# Antibody contacts on a bacterial DUF3892 protein

The binder covers a loop-rich surface of a bacterial DUF3892 domain-containing protein, taking in a short helical stretch and neighbouring strands. It is an antibody Fv with a heavy chain (HC) and a light chain (LC).

Target sequence: MRATRIRMKNGCSNSYNALEISEIYIEGCDNPGYYEKGVLHDYVTNNPGSIQVNISPYPNLVPATSSRGEKYVRSEPNDTQHDNLLKLPRG

Starting design: VH: QVQLQQWGAGLLKPSETLSLTCAVYGGSLIGYYWSWIRQPPGKGLEWIGEIDHRGSTNYNPSLKSRVTMSVDTSKNQFSLKVSSVTAADTAVYFCARTNIENDAMDVWGKGTTVTVSS VL: QSVLTQPPSASGTPGQRVSISCSGSSSNSGIKVVWWYQQLPGTAPKLLIFDNDKRPSGVPDRFSGSKSGTSASLAISGLRSEDEADYYCAAWDFSLKAIVFGTGTKVTVL

Structure prediction before any mutation:
Amino acid sequence: MRATRIRMKNGCSNSYNALEISEIYIEGCDNPGYYEKGVLHDYVTNNPGSIQVNISPYPNLVPATSSRGEKYVRSEPNDTQHDNLLKLPRG
Amino acid sequence: QVQLQQWGAGLLKPSETLSLTCAVYGGSLIGYYWSWIRQPPGKGLEWIGEIDHRGSTNYNPSLKSRVTMSVDTSKNQFSLKVSSVTAADTAVYFCARTNIENDAMDVWGKGTTVTVSS
Amino acid sequence: QSVLTQPPSASGTPGQRVSISCSGSSSNSGIKVVWWYQQLPGTAPKLLIFDNDKRPSGVPDRFSGSKSGTSASLAISGLRSEDEADYYCAAWDFSLKAIVFGTGTKVTVL
Repeated sequence: MRATRIRMKNGCSNSYNALEISEIYIEGCDNPGYYEKGVLHDYVTNNPGSIQVNISPYPNLVPATSSRGEKYVRSEPNDTQHDNLLKLPRG
Repeated sequence: QVQLQQWGAGLLKPSETLSLTCAVYGGSLIGYYWSWIRQPPGKGLEWIGEIDHRGSTNYNPSLKSRVTMSVDTSKNQFSLKVSSVTAADTAVYFCARTNIENDAMDVWGKGTTVTVSS
Repeated sequence: QSVLTQPPSASGTPGQRVSISCSGSSSNSGIKVVWWYQQLPGTAPKLLIFDNDKRPSGVPDRFSGSKSGTSASLAISGLRSEDEADYYCAAWDFSLKAIVFGTGTKVTVL
């Protein structure tokens, strides 16, 4: 499966912080569509490597939790400052 | 290279309203919490609360009834008001940038000394 | 109110190792994630450690953090005179939904 688009939280359309993503569009499955980040967090926790971000080098979508306990997702870390998930088209 | 510059009235009488402003230079308000912390003379740090760029606030429960924060996105500034001050509100007040993922306060203002006369 | 307890003071001679504890109330689940701040005399606090054990860029590796159960610790190895300061831990209190600072530790270099 691939993550192809992101939806930001209200008022966060210009944010470059993965915590401020609300939903992510998933393709390559029976029900393509937008999924809440918390649902995806739990899915990739139980299914590591099942979803890639659709921007080269196609990193895995990985679970993350803020220090206040908010579940979210991000790209598997690389040596760049920018998360590839945040580079996806926004809609 | 993000810098915080803060200002406000340093001398108050009991029952007045404390008002402080913090300007953000070299960065955006988006993607952070913007926090206020105070330190009474010779004492420790107390977190007052935080605001984000949308105006969403979270206050220390011990101060919540007297605290109001605001944000002005056009000026890249955020502000603190503390109503009904007493001598117990005498402190150095700091503004800080807080990372929303890990809660680290990685940029601080220089502080504003506020004295409430007895 | 949740309290993060630190020793009021710690001291050492140059080159020694000094450790500062930070512990939460036994009525709560304790500290999940801890931060450490250094405050030099007359200055604003500075972030020293985040996420229990991570150093921001520019913080020397002689500063180290650790966490075990409900307690956290800051260690200063190779103690220097410029390390004479107040040190505060901090944590998010999940019940208060607030950031709580520790009681503070004054480090003296003898």

All structures and outcomes here come from computer prediction, not from measurement. Numbering is sequential along each chain, and residues without an HC or LC label belong to the target. Each round mutates the template, the best design so far, and is compared with it.

## CDR-H3 and its neighbours

Round 1. What follows from HC E to Q at position 101, HC N to T at position 102 and LC K to T at position 32?

Prediction: The design ranks worse, and the template stays. In the template, HC E101 lies against N17 and hydrogen-bonds to Y72, and the backbones of HC E101 and HC N102 bond to S67. LC K32 has no stable contact. The variant cannot be placed reliably, so its contacts are unknown.

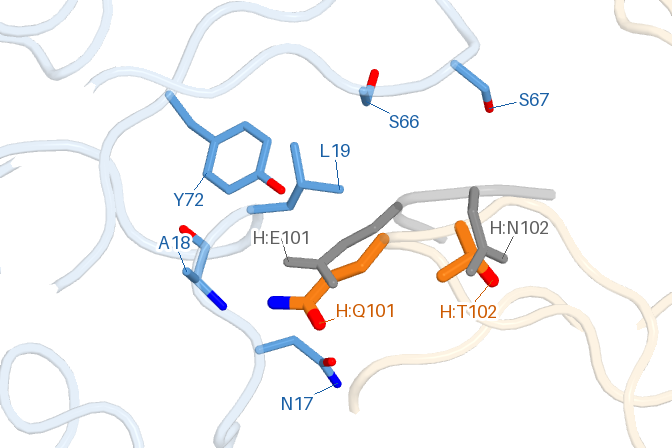
HC E to Q at position 101 and N to T at position 102 near N17, S67 and Y72, with old side chains gray, new ones orange and target residues blue. Each close-up shows one of several predicted models, with close polar atoms joined by dashes; a bond that most other predictions lack is treated as absent in the text.

Round 2. What about just HC E to Q at position 101 and N to T at position 102?

Prediction: The pair is predicted to be harmful and is dropped. Both backbone bonds to S67 survive. HC Q101 gains a hydrogen bond to N17 and contact with L19 but leaves Y72, which may be the cost.

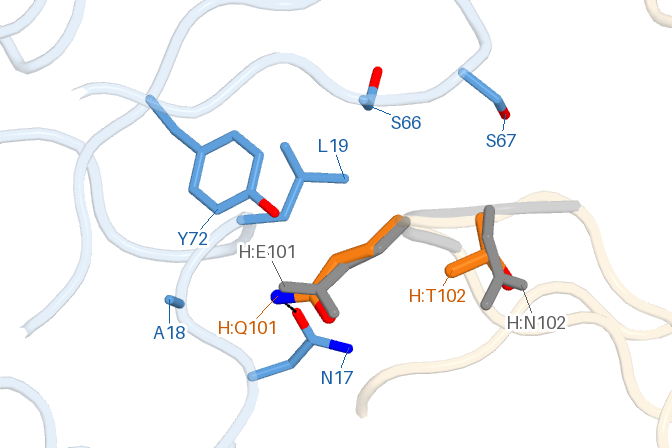
HC E to Q at position 101 and N to T at position 102 near N17, L19, S67 and Y72.

Round 3. How do HC I to N at position 30, HC I to D at position 100 and LC F to K at position 94 fare?

Prediction: Computed binding goes down sharply, so the template stays. The original hydrophobic side chains cover N14 and S15, the N17/L19/E20 patch, and R68, respectively. No dependable pose emerges, but aspartate near E20 and lysine near R68 could both be repelled.

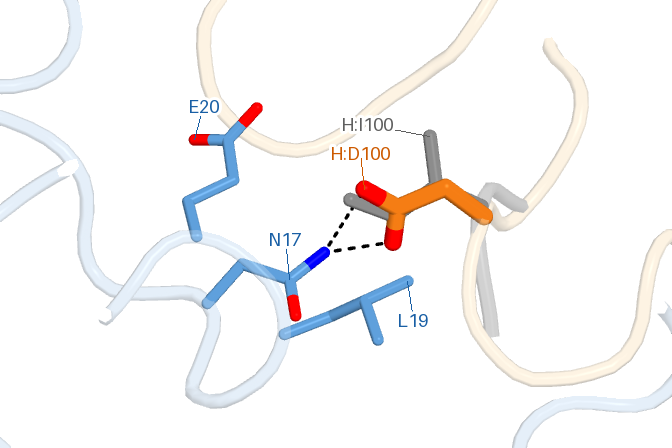
HC I to D at position 100 beside N17, L19 and E20.

Round 4. What happens with HC Y to W at position 33, HC I to W at position 100 and LC I to W at position 99?

Prediction: This variant ranks far worse and is discarded. In the template, HC Y33 rests on R68, LC I99 grazes it, and HC I100 meets the L19 patch. Three tryptophans may crowd these sites, though the new pose is too uncertain to tell.

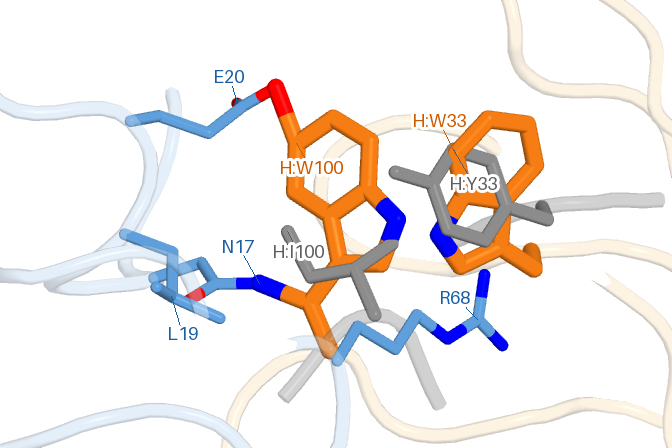
HC I to W at position 100 and Y to W at position 33 with N17, L19, E20 and R68.

Round 5. What is the effect of HC T to Q at position 98, HC I to L at position 100 and LC D to G at position 51?

Prediction: Computed binding goes up, and this becomes the template. HC L100 keeps N17 and E20 but not L19, HC Q98 brushes R68, and LC position 51 still has no stable contact. A backbone bond forms from HC G31 to N17, while that from HC N102 to S67 disappears. The loops may settle more favorably, but no single mutation can be credited.

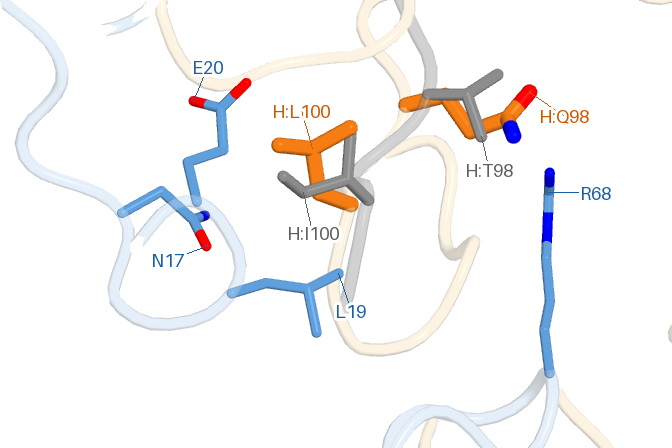
HC I to L at position 100 and T to Q at position 98 with N17, L19, E20 and R68.

## Around R68 and the N10 loop

Round 6. What comes of HC Y to Q at position 33, R to Y at position 54 and L to T at position 100?

Prediction: The set is predicted to be very harmful and is dropped. It replaces side chains resting on R68, N17 and E20, along with HC R54, which bonds to the N10 backbone and lies along G11 and C12. Without a trustworthy new pose, the cause stays open.

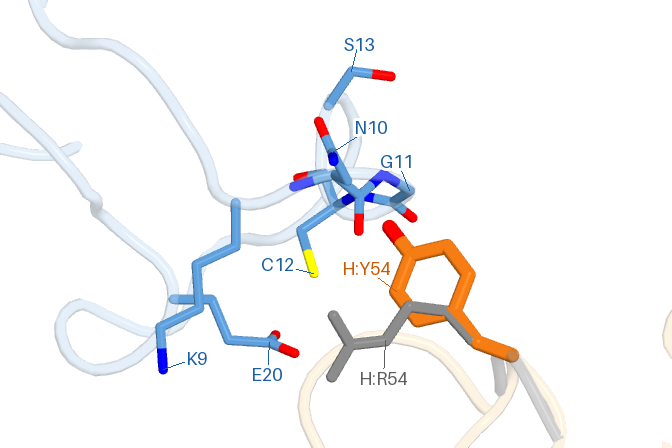
HC R to Y at position 54, overlaid on the template's pose, near N10, G11 and C12.

Round 7. How does the design respond to HC Y to P at position 33, HC N to P at position 102 and LC F to S at position 94?

Prediction: It ranks far worse, leaving the template unchanged. R68 loses two aromatic partners, and HC E101 loses its backbone bond to S67, perhaps because proline constrains the loop. A new salt bridge from HC R54 to E20 apparently cannot compensate.

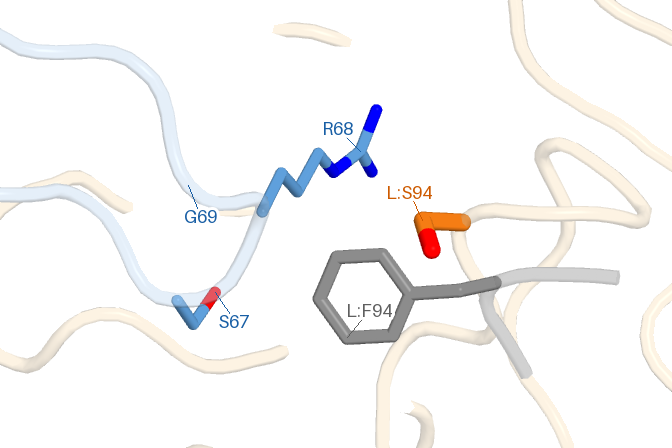
LC F to S at position 94 beside S67, R68 and G69.

Round 8. What about HC R to Y at position 54, Q to W at position 98 and E to W at position 101?

Prediction: Computed binding goes down steeply, and none is kept. Aromatic rings replace the arginine that bonds to N10, the glutamine near R68, and the glutamate that bonds to Y72 and pairs with R74. Crowding and lost polar bonds are plausible causes, but the variant's placement is unresolved.

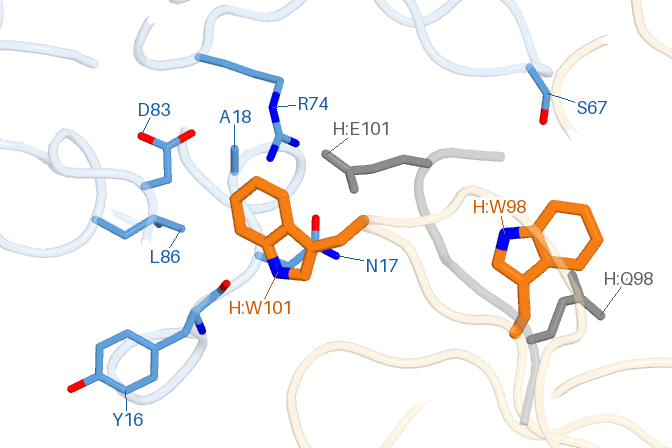
HC E to W at position 101 and Q to W at position 98, overlaid on the template's pose, near N17, S67 and R74.

Round 9. Where do HC Y to L at position 33, HC N to T at position 102 and LC K to F at position 32 lead?

Prediction: They are predicted to be harmless, ranking about level, and the template stays. HC L33 only skims R68, whereas HC T102 regains a backbone bond to S67 and HC E101 adds one. These shifts may cancel. LC F32 makes no lasting contact.

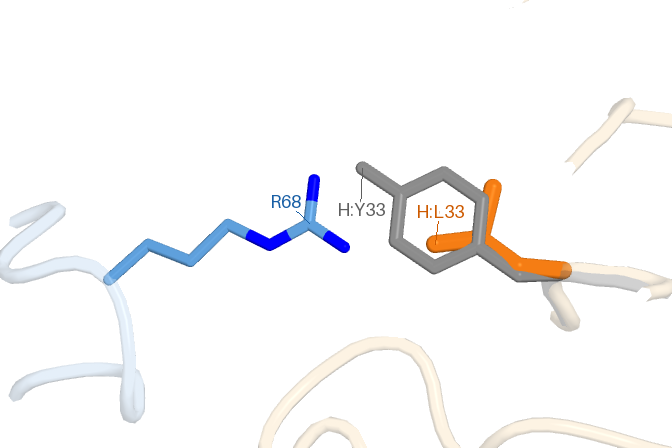
HC Y to L at position 33 beside R68.

Round 10. What results from HC Y to R at position 33, L to N at position 100 and D to E at position 103?

Prediction: Computed binding is about unchanged, so the template remains. HC R33 puts positive charge beside R68, HC N100 retains only N17, and HC E103 trades the R68 salt bridge for more contact with S66 and S67. HC Q98 gains a bond to R68, but HC E101 loses several contacts. The contacts do not readily explain this tolerance.

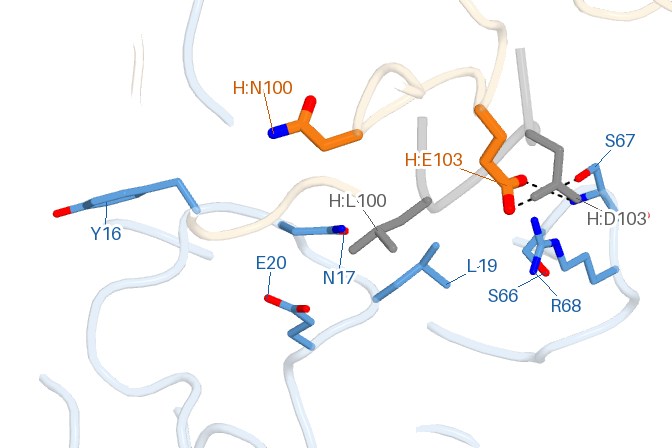
HC D to E at position 103 and L to N at position 100 with N17, E20, S66, S67 and R68.

## The surface from S15 to E20

Round 11. How do HC E to Q at position 101 and A to S at position 104 fare?

Prediction: The pair is predicted to be helpful and enters the template. HC Q101 gives up the R74 salt bridge and Y72 hydrogen bond, but bonds to N17 and still rests on Y72, unlike in round 2. An amide can donate hydrogen bonds as well as accept them, which may suit this setting. HC S104 has no stable contact but could act indirectly.

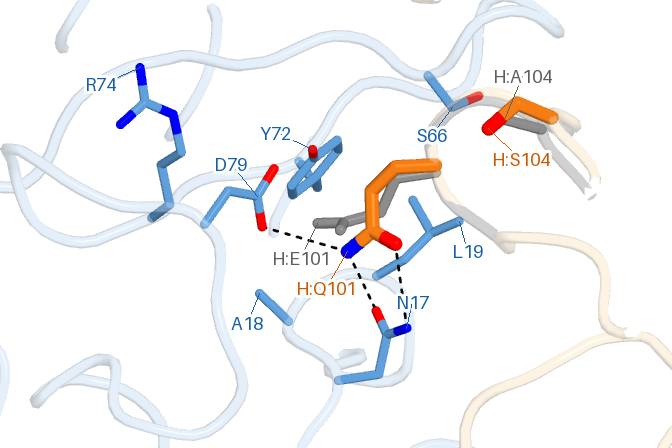
HC E to Q at position 101 and A to S at position 104 with N17, Y72, R74 and D79.

Round 12. What follows from HC I to V at position 30, N to I at position 99 and N to T at position 102?

Prediction: The design ranks better and becomes the template. HC V30 keeps S15 but releases N14, and HC I99 makes no steady contact. HC T102 and HC D103 gain backbone bonds to S67, while HC L100 and HC Q101 reach L19, suggesting a better-seated CDR-H3.

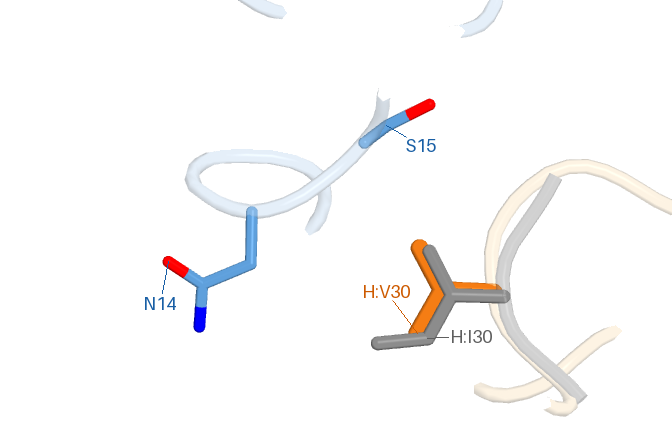
HC I to V at position 30 beside N14 and S15.

Round 13. What happens with HC V to R at position 30, HC L to D at position 100 and LC G to E at position 51?

Prediction: Computed binding goes down a long way, and the template stands. HC D100 bonds to N17 but loses the leucine's packing and sits near E20, probably repelling it. HC R30 leaves S15, and contacts with G11 and R68 are lost elsewhere, although LC E51 gains a salt bridge to R74.

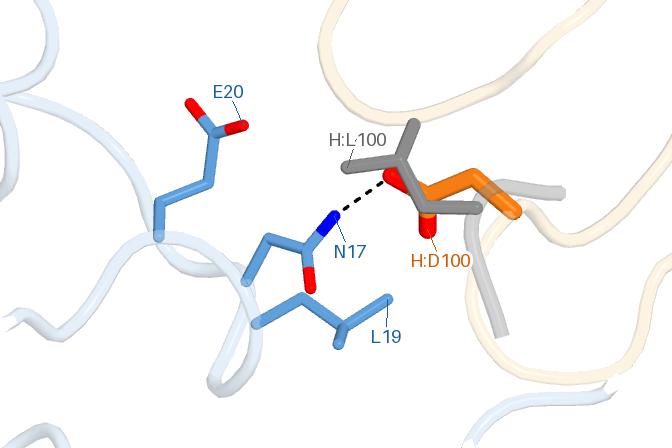
HC L to D at position 100 beside N17, L19 and E20.

## Both chains around S67 and R68

Round 14. What is the effect of HC Y to E at position 33, LC K to H at position 32 and LC F to L at position 94?

Prediction: The variant ranks worse and is set aside. HC E33 fails to engage R68 despite its opposite charge, LC L94 merely grazes it, and LC H32 loses the lysine's faint contacts around S67. Reduced aromatic packing on R68 is a likely contributor.

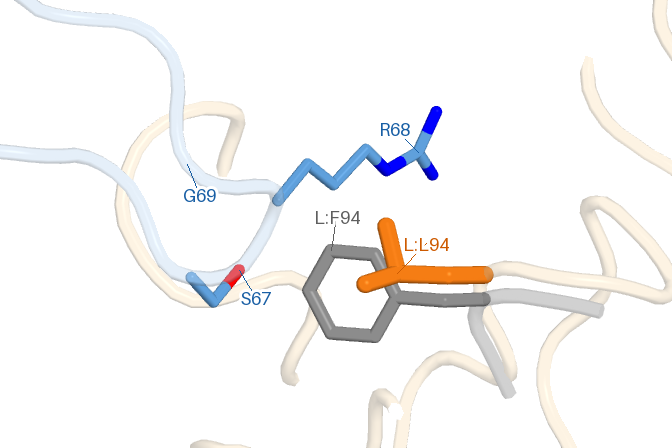
LC F to L at position 94 beside S67, R68 and G69.

Round 15. What comes of HC R to S at position 54, L to A at position 100 and T to L at position 102?

Prediction: Together they are predicted to be very harmful and are not kept. HC S54 loses the N10 loop, and HC A100 makes only glancing contacts, so both may be too short. HC L102 preserves the backbone bond to S67.

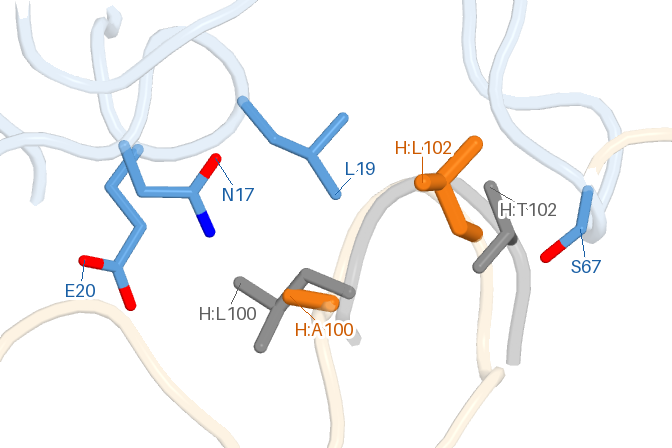
HC L to A at position 100 and T to L at position 102 with N17, L19, E20 and S67.

Round 16. Where do HC Y to L at position 33, HC Q to E at position 101 and LC V to G at position 33 lead?

Prediction: Computed binding goes down, and the template holds. HC E101 keeps N17, L19 and S67 but loses Y72 and the hydrogen bond to D79, an acid that should prefer an amide partner. LC G33 loses the valine's contact with S67, and HC L33 scarcely reaches R68, so the cost may be shared.

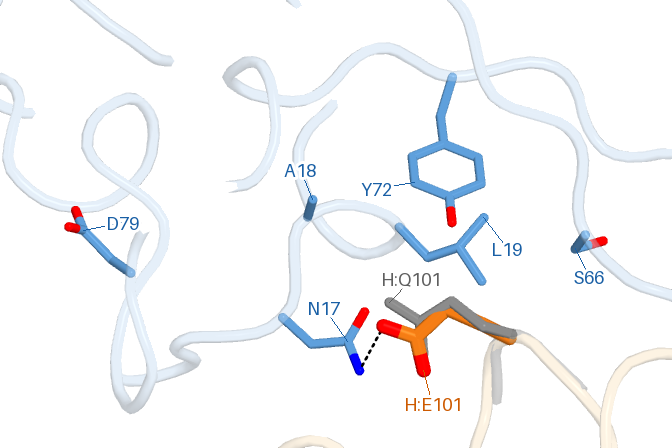
HC Q to E at position 101 near N17, L19, Y72 and D79.

## The whole interface

The best design is the round 12 template, which combines the mutations of rounds 5, 11 and 12 and ranks far better than the start, with a confidently predicted interface.

Final design: VH: QVQLQQWGAGLLKPSETLSLTCAVYGGSLVGYYWSWIRQPPGKGLEWIGEIDHRGSTNYNPSLKSRVTMSVDTSKNQFSLKVSSVTAADTAVYFCARQILQTDSMDVWGKGTTVTVSS VL: QSVLTQPPSASGTPGQRVSISCSGSSSNSGIKVVWWYQQLPGTAPKLLIFGNDKRPSGVPDRFSGSKSGTSASLAISGLRSEDEADYYCAAWDFSLKAIVFGTGTKVTVL

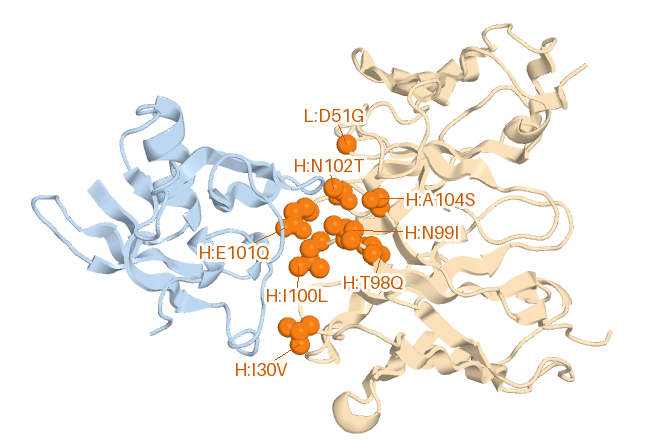
The final complex, with the target pale blue, the binder pale orange and side chains that differ from the start as orange spheres.

The predictions favor surrounding R68 with aromatic rings (HC Y33, LC W92, LC F94) and acids (HC E50, HC D103), although HC positions 33 and 103 tolerate some change. Next to it, S67 is held by the backbone of HC positions 101 to 103 and by the small hydrophobic LC V33.

They also favor a medium-sized side chain such as leucine at HC position 100, against N17, L19 and E20, and arginine at HC position 54, along the N10 loop. Glutamine suits HC position 101 in settings where it links to N17 while keeping Y72.

Combinations that put aspartate near E20, add several bulky rings, replace HC R54 or strip two aromatic partners from R68 are disfavored. Because the mutations come in groups, each single-position preference remains an inference.